# Design review: a nanobody against a DUF721 protein

The target is a DUF721 domain-containing protein from Bacteroidota: MIEMENRDVPERKEKKISDVIQRVYNKYRITQKMDEIELVKVWEDIVGELISRHTSSISMKGKTLYVTFDQAPLKNEMFLQKELIIKAVNERMGEGFLKKIFIG

The starting nanobody, numbered sequentially rather than by an antibody scheme: DVQLVESGGGLVNPGGSLRLSCAASGRPFEFLSFGWFRQAPGKEREFVVAIDPDGNTKDAVSLEGRFTISRDNAKNTVYLQINSLRPEDTAVYYCASGPNIRLRLLPPPENYNYWGQGTLVTVSS

The predicted pose of the binder on its target:
């Protein structure tokens, strides 16, 4: 009986529906703003406790991370390291998660 | 600009120990990660050990813990202690600095922005 391995209409429909749902989920997830608490946890995981303690604000809109720091030397260092930090964030969160960092 | 100057290299006997120093200037030392790399003749540059601003370290498993990194923020200096030296440890040793990022991301050399000119360690065979 082929119905339990069912390669006919229901199994094909289920795969099509799953693909559509996944595409809708991905679009919805892309447009959602990340929870601030989760963003702080991800940030500390990437840059460590010391730099996290000196991060004055952090938020994300779209694929741009907005951060500020409480010390000018740290701000300048983070500006110089943007691309490496983006790489580290995307390694943790998935390719294409973060495109830019804006440092206020 | 960051300047990294390695010192302490030289000729040593097998089984001996050596301590390398890396003096850093020009950047806020306390917020940087540092790594030691080495390059033997005819081989690719390889990761030895790294340290982050919080003092956590990551070493290359293949080196069996014989290499220990430390930092002295008051002196803006990073150290590499090499123990139980073997002829295969002969190489030019490089100090490098980069951002604080996760420890597991510190082994790839492309994650470091600034490099010293290196100090030669020769272990007699």
């Amino acid at each position: 009986m082929i119905e339990m391995e069912n390669r006919d209409v229901p199994e094909r429909k289920e795969k099509k529906i799953s693909d559509v749902i996944q595409r809708v989920y991905n679009k919805y997830r892309i447009t959602q703003k990340m929870d601030e608490i989760e963003l702080v946890k991800v940030w500390e995981d990437i840059v460590g406790e010391l730099i996290s303690r000196h991060t004055s604000s952090i938020s994300m809109k779209g694929k741009t991370l907005y951060v500020t720091f409480d010390q000018a030397p740290l701000k300048n260092e983070m500006f110089l390291q943007k691309e490496l930090i983006i790489k580290a964030v995307n390694e943790r969160m998935g390719e294409g998660f973060l495109k830019k960092i804006f440092i206020g | 600009d960051v300047q990294l100057v390695e010192s302490g290299g030289g000729l040593v006997n097998p089984g001996g120990s050596l301590r390398l120093s890396c003096a850093a200037s020009g950047r806020p030392f306390e917020f940087l990660s540092f790594g030691w790399f080495r390059q033997a003749p005819g081989k690719e540059r390889e990761f030895v050990v790294a340290i982050d601003p919080d003092g956590n370290t990551k070493d290359a498993v293949s080196l069996e813990g014989r290499f220990t990194i430390s930092r002295d923020n008051a002196k803006n200096t990073v150290y590499l202690q090499i123990n139980s030296l073997r002829p295969e440890d002969t190489a030019v040793y490089y100090c490098a600095s980069g951002p604080n990022i996760r420890l597991r991301l510190l082994p790839p050399p492309e994650n470091y922005n600034y490099w010293g000119q290196g100090t030669l360690v020769t272990v007699s065979s």

All structures, and all gains, losses or ties in binding, are computed rather than measured.

## CDR3 near target Gln81 and Leu84

The first mutant combines G98S and N111Y in CDR3. Gly98 grazes target Gln81, while Asn111 rests against target Leu84 and hydrogen-bonds to Lys87. Where these substitutions are made, predicted affinity falls, and the starting design remains the current lead. The mutant cannot be placed reliably on the target, so contacts offer no explanation and neither substitution can be singled out.

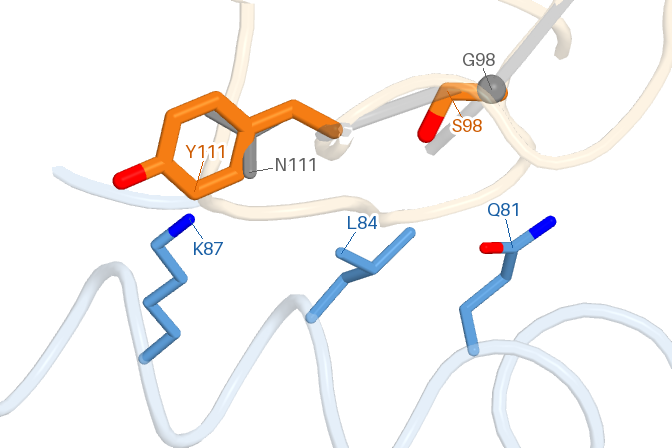
G98S and N111Y laid onto the starting pose, with old side chains gray, new ones orange, and target Gln81, Leu84 and Lys87 blue. The close-ups each come from a single predicted structure, whose polar contacts are dashed; the discussion ignores those that don't recur across predictions.

P99I replaces a CDR3 proline lying against target Gln81 and Leu84. One would expect this mutant to bind more tightly, and it becomes the current lead. Ile99 reaches target Ile51, Glu77, Met78 and Gln81. Binder Ile101 also gains target Ile85, and binder Tyr114 hydrogen-bonds to target Glu77. The branched hydrocarbon probably fills space between the target's helices that proline cannot reach.

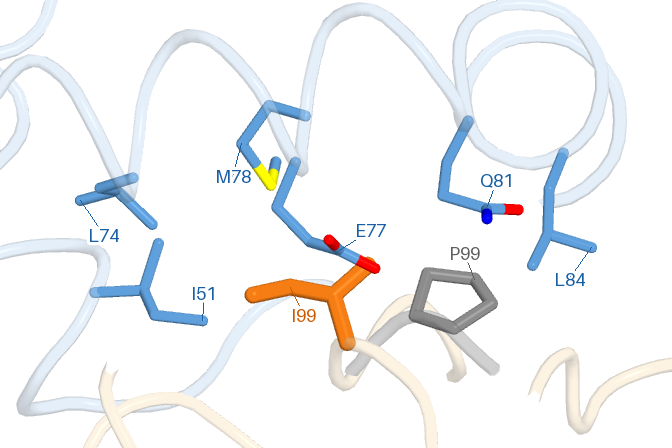
P99I among target Ile51, Glu77, Met78, Gln81 and Leu84.

## Contacts across the three CDRs

F31W enlarges a CDR1 ring that sits against target Leu50, His54, Gln71 and Leu74. In predicted binding, the mutant is impaired relative to the current lead. Trp31 keeps the same partners, while CDR3 contacts shift and binder Ile101 loses target Ile85. The local contacts do not explain the result, though the bulkier ring may nudge the whole binder.

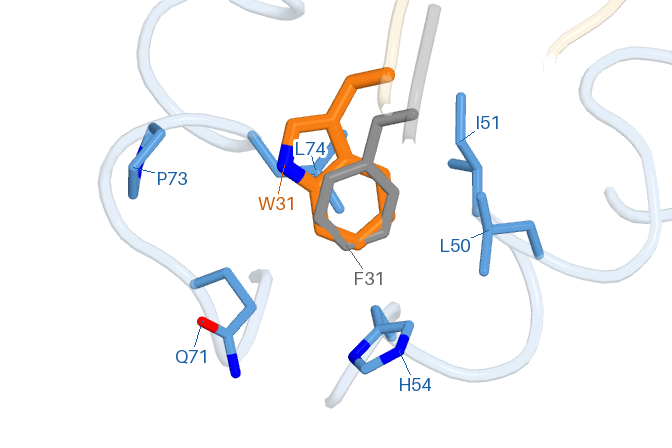
F31W beside target Leu50, His54, Gln71 and Leu74.

N111K and Y114N alter Asn111, now only brushing target Leu84, and Tyr114, which leans on and hydrogen-bonds to target Glu77. When you put both into the current lead, modelled affinity falls. Lys111 forms a salt bridge with target Glu91, but Asn114 has no stable partner and binder Ile99 loses target Glu77. The new charge pair may be too little to repay the losses around Glu77.

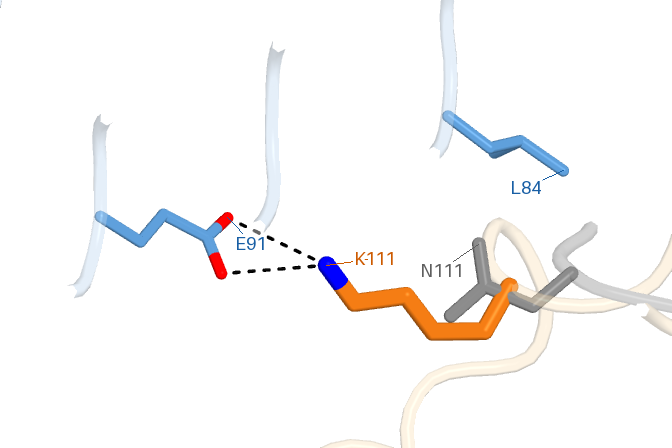
N111K with target Leu84 and Glu91.

I101L moves the branch point of a CDR3 side chain that contacts target Gln81, Leu84 and Ile85. The mutant's predicted affinity sinks below that of the current lead. Leu101 only skims target Ile46, suggesting that in this loop arrangement shape matters as well as hydrophobicity.

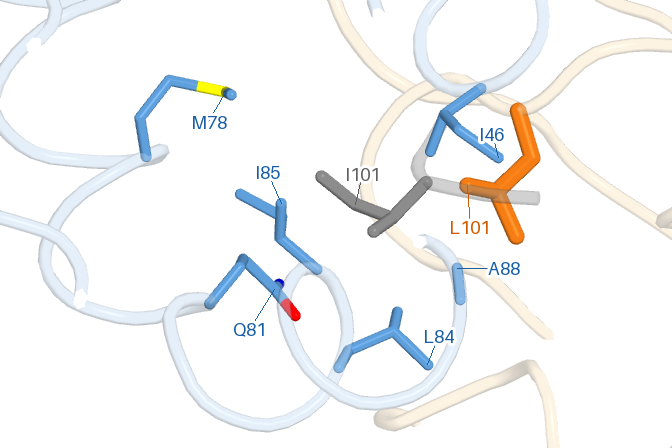
I101L near target Ile46, Gln81, Leu84 and Ile85.

D54N and N100K change residues that hydrogen-bond to the target's backbone: CDR2 Asp54 at Glu49 and Leu50, and CDR3 Asn100 at Val47. This mutant is predicted to associate far less readily than the current lead. Asn54 makes no lasting contact, Lys100 merely brushes target Ile46 and Val47, and binder Ile99 loses target Ile51. Losing the backbone bonds probably outweighs any relief of repulsion between binder Asp54 and target Glu49.

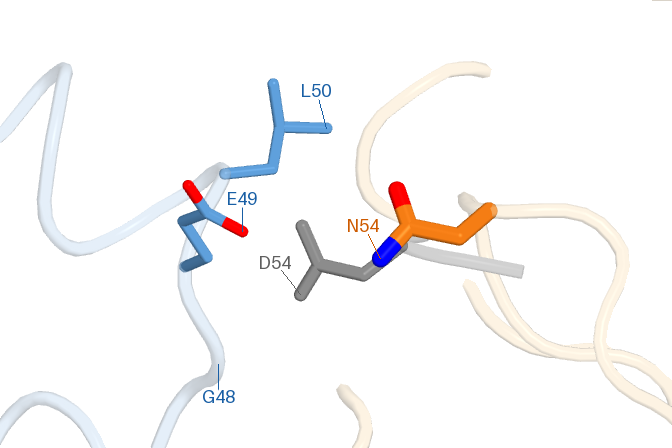
D54N beside target Gly48, Glu49 and Leu50.

P28A and N100I replace a CDR1 proline touching target Pro73 and the same asparagine bonded to target Val47. With this pair, computed affinity climbs, and both are carried forward. Ala28 touches target Pro73 and Glu77, binder Arg27 gains Pro73, and binder Ile101 gains target Val47. Ile100 has no settled contact here. CDR1 may sit more snugly, although the credit cannot be divided, and the Asn100 hydrogen bond appears dispensable.

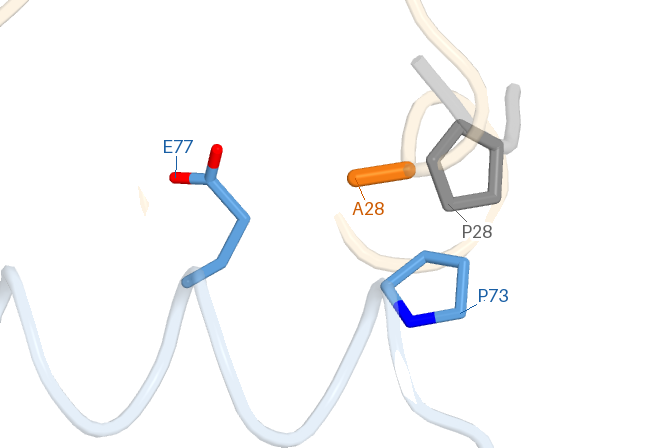
P28A with target Pro73 and Glu77.

## CDR3 along the target's helices

L105F and N113A act on Leu105, which lightly touches target Lys87, Ala88 and Glu91, and Asn113, which lies against and hydrogen-bonds to target Gln81. One would expect tighter binding than with the current lead, and this mutant takes its place. Phe105 has no persistent contact, while Ala113 stays against target Gln81. Binder Ile99 regains target Ile51, and binder Ile100 settles onto target Val47 and Ile85 as its neighbor Ile101 withdraws. The gain may therefore come from a reseated loop.

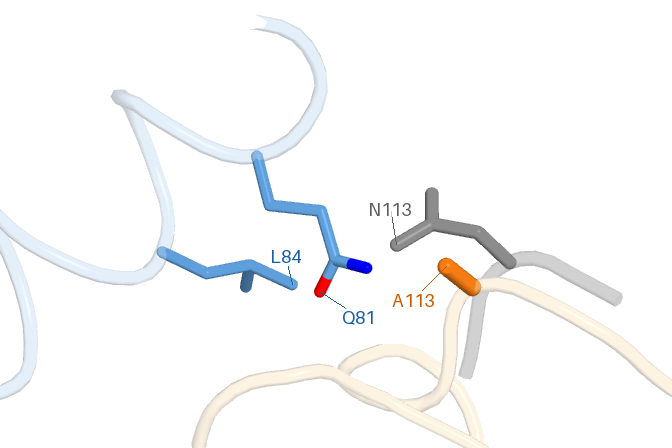
N113A beside target Gln81 and Leu84.

R102G removes a side chain that forms a salt bridge with target Asp45, hydrogen-bonds to the backbone of target Ala88 and lies against target Arg92. Predicted binding is about unchanged, and the current lead keeps Arg102. Gly102 holds no steady contact, so the arginine's attractions may be roughly cancelled by repulsion from Arg92 and the cost of ordering a long side chain.

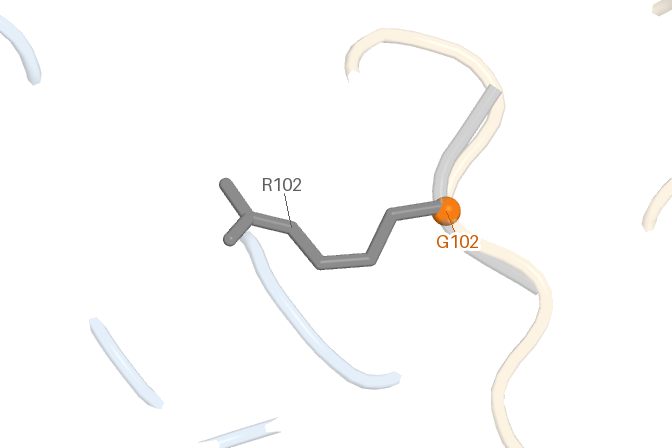
R102G with the old binder laid onto the new pose and no target residue near enough to draw.

G98V and I101L change Gly98, still grazing target Gln81, and Ile101, which now lacks a stable target partner. When you put them into the binder, predicted affinity rises, making this the current lead. Val98 lightly touches target Gln81 and Leu84, Leu101 stays unengaged, and binder Ile99 gains target Ile85. Valine may stiffen the base of the loop. Leucine, unfavorable earlier, is perhaps tolerated because position 101 no longer supplies packing.

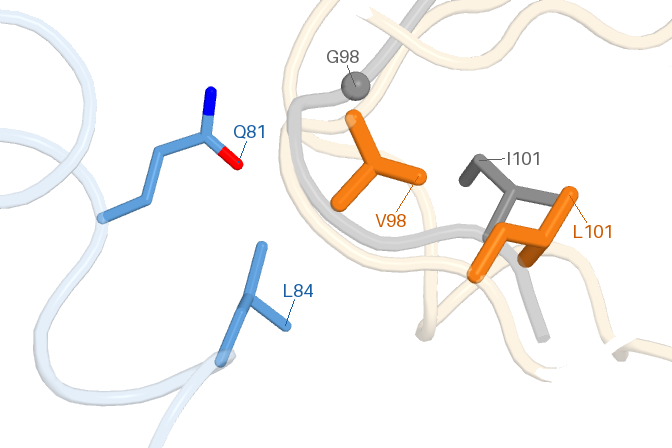
G98V and I101L with target Gln81 and Leu84.

V98G and I100N restore two starting residues, replacing Val98 near target Gln81 and Leu84, and Ile100 against target Ile46, Val47, Ile85 and Ala88. The mutant's modelled affinity drops below that of the current lead. Asn100 recovers its hydrogen bond to the backbone of target Val47 and Gly98 skims target Gln81, but binder Asp54 loses its hold on target Glu49. Lost hydrophobic burial, a looser loop or both could be responsible.

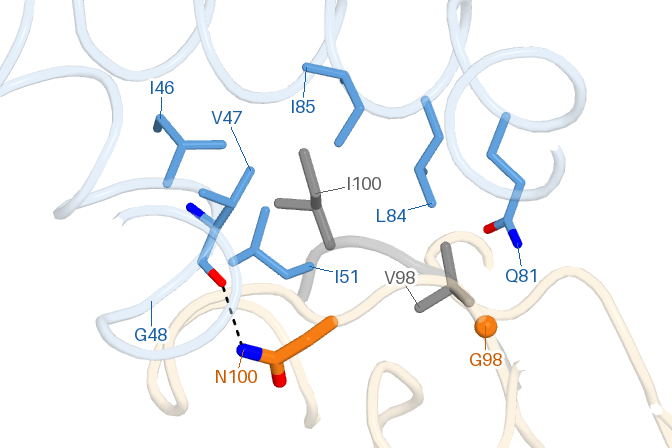
V98G and I100N near target Ile46, Val47, Gln81, Leu84 and Ile85.

## Binder position 99 and the surroundings of target Glu77

I99Y puts an aromatic ring where Ile99 nestles among target Ile51, Glu77, Met78, Gln81 and Ile85, its backbone hydrogen-bonded to Gln81. The mutant is predicted to associate far less readily than the current lead. Tyr99 lies against target Gln81 and Leu84, as the original proline does, and binder Ile100 leaves target Ile46 and Val47. The ring seems too large for the recess and probably displaces the loop.

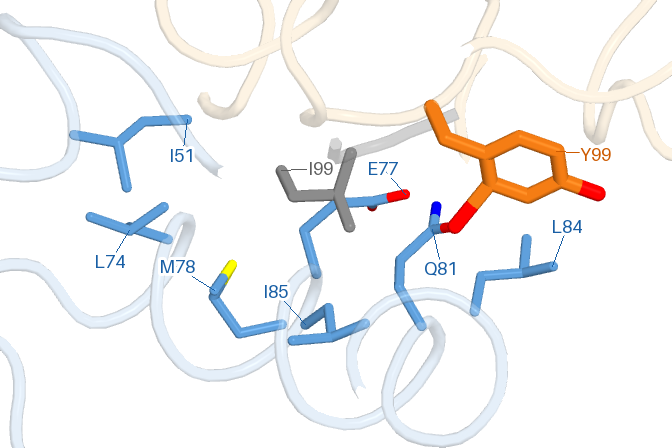
I99Y among target Ile51, Glu77, Met78, Gln81, Leu84 and Ile85.

R27K and Y114P replace Arg27, resting on target Pro73, and Tyr114, the partner of target Glu77. Where both are made, predicted affinity falls far below that of the current lead. Lys27 keeps the Pro73 contact, but Pro114 is disengaged, binder Ala113 leaves target Gln81, and binder Ile99 loses its backbone bond there. Proline is the likelier cause, since it removes the tyrosine and may distort CDR3, though it is not tested alone.

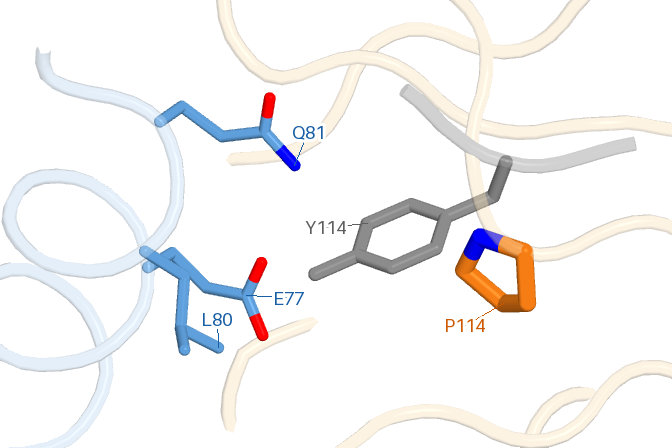
Y114P beside target Glu77, Leu80 and Gln81.

L32S and E110D shorten CDR1 Leu32, which lies against target Glu77, and CDR3 Glu110, which brushes target Leu84 and Lys87. One would expect this mutant to bind far more weakly than the current lead. Asp110 keeps the same faint contacts, whereas Ser32 loses its partner. Binder Ile99 also slips from target Ile51 and Ile85, so Leu32 plausibly helps brace the central packing.

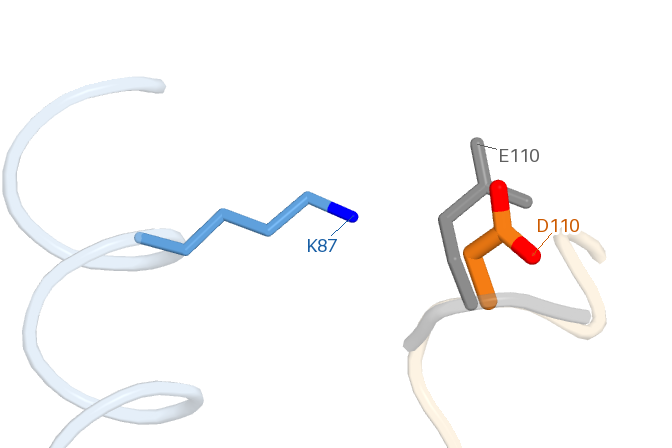
E110D near target Lys87.

I99H places a polar ring at the site where Ile99 meets target Ile51, Met78 and Ile85. Predicted binding is severely impaired relative to the current lead. No dependable bound arrangement emerges, leaving no contacts to interpret, although histidine would plausibly suit such nonpolar neighbors poorly.

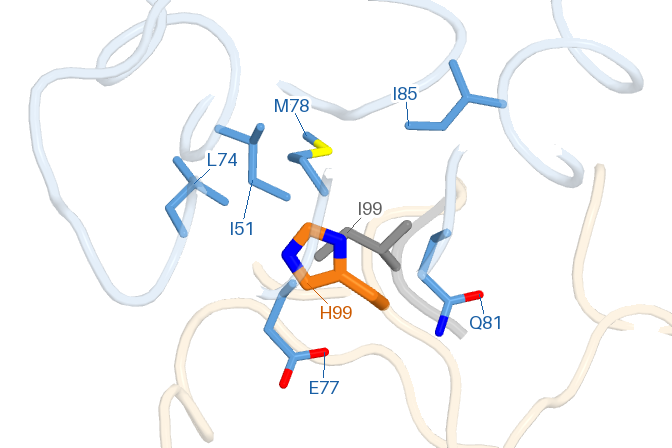
I99H with target Ile51, Leu74, Glu77, Met78, Gln81 and Ile85.

I99N exchanges the same isoleucine, between the target's helices, for an amide of similar size. When you put it into the current lead, computed affinity falls sharply. Asn99 retains only target Glu77, while binder Arg27 and Ala28 lose target Pro73 and binder Leu32 loses Glu77. Together with the other substitutions here, this suggests that the site needs both aliphatic character and a fitting shape.

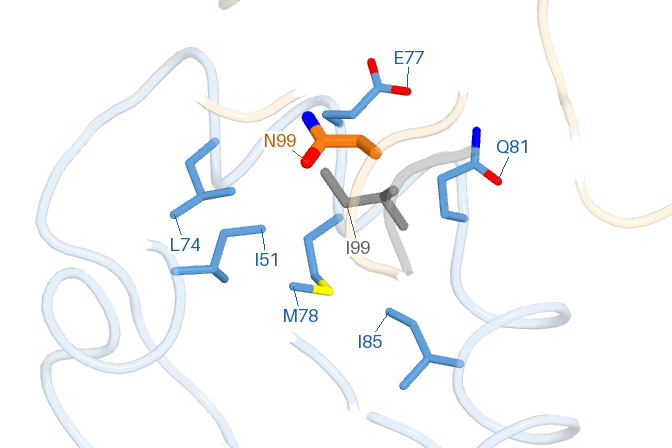
I99N with target Ile51, Leu74, Glu77, Met78, Gln81 and Ile85.

## The whole interface

The best design carries P28A, G98V, P99I, N100I, I101L, L105F and N113A. It is predicted to bind far better than the starting nanobody, with a confidently modelled interface.

Its sequence is: DVQLVESGGGLVNPGGSLRLSCAASGRAFEFLSFGWFRQAPGKEREFVVAIDPDGNTKDAVSLEGRFTISRDNAKNTVYLQINSLRPEDTAVYYCASVIILRLRFLPPPENYAYWGQGTLVTVSS

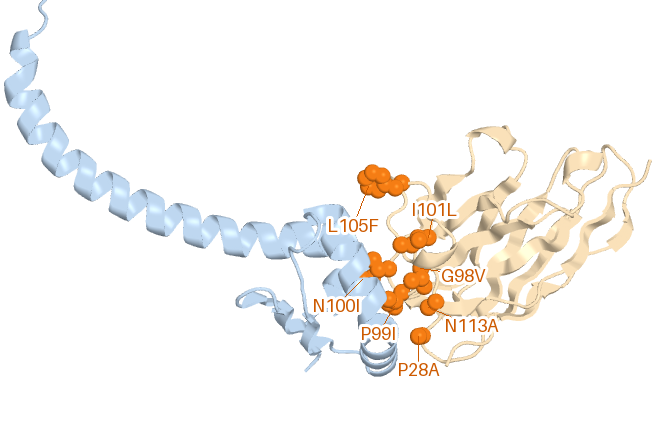
The final complex, with the target pale blue, the binder pale orange and side chains that differ from the start as orange spheres.

The predictions most clearly favor isoleucine at binder position 99, reaching target Ile51, Met78 and Ile85. Proline does worse there, and tyrosine, histidine and asparagine do far worse. Beside it, they favor a hydrophobic Ile100 over target Ile46, Val47, Ile85 and Ala88, supported by Val98, although that evidence comes from paired substitutions.

Around this center, the predictions favor phenylalanine over tryptophan at binder position 31. They also support keeping binder Leu32 and Tyr114 against target Glu77, and binder Asp54 on the backbone of target Glu49 and Leu50, again on paired evidence. Small side chains suit binder positions 28 and 113, while Leu101 and Phe105 have no demonstrated benefit of their own.

Peripheral salt bridges appear to add little: binder Arg102 can go at almost no predicted cost, and new bridges to target Glu91 do not rescue the mutants that form them. The predictions argue against trading central hydrophobic packing, or the contacts that brace it, for charge pairs at the rim.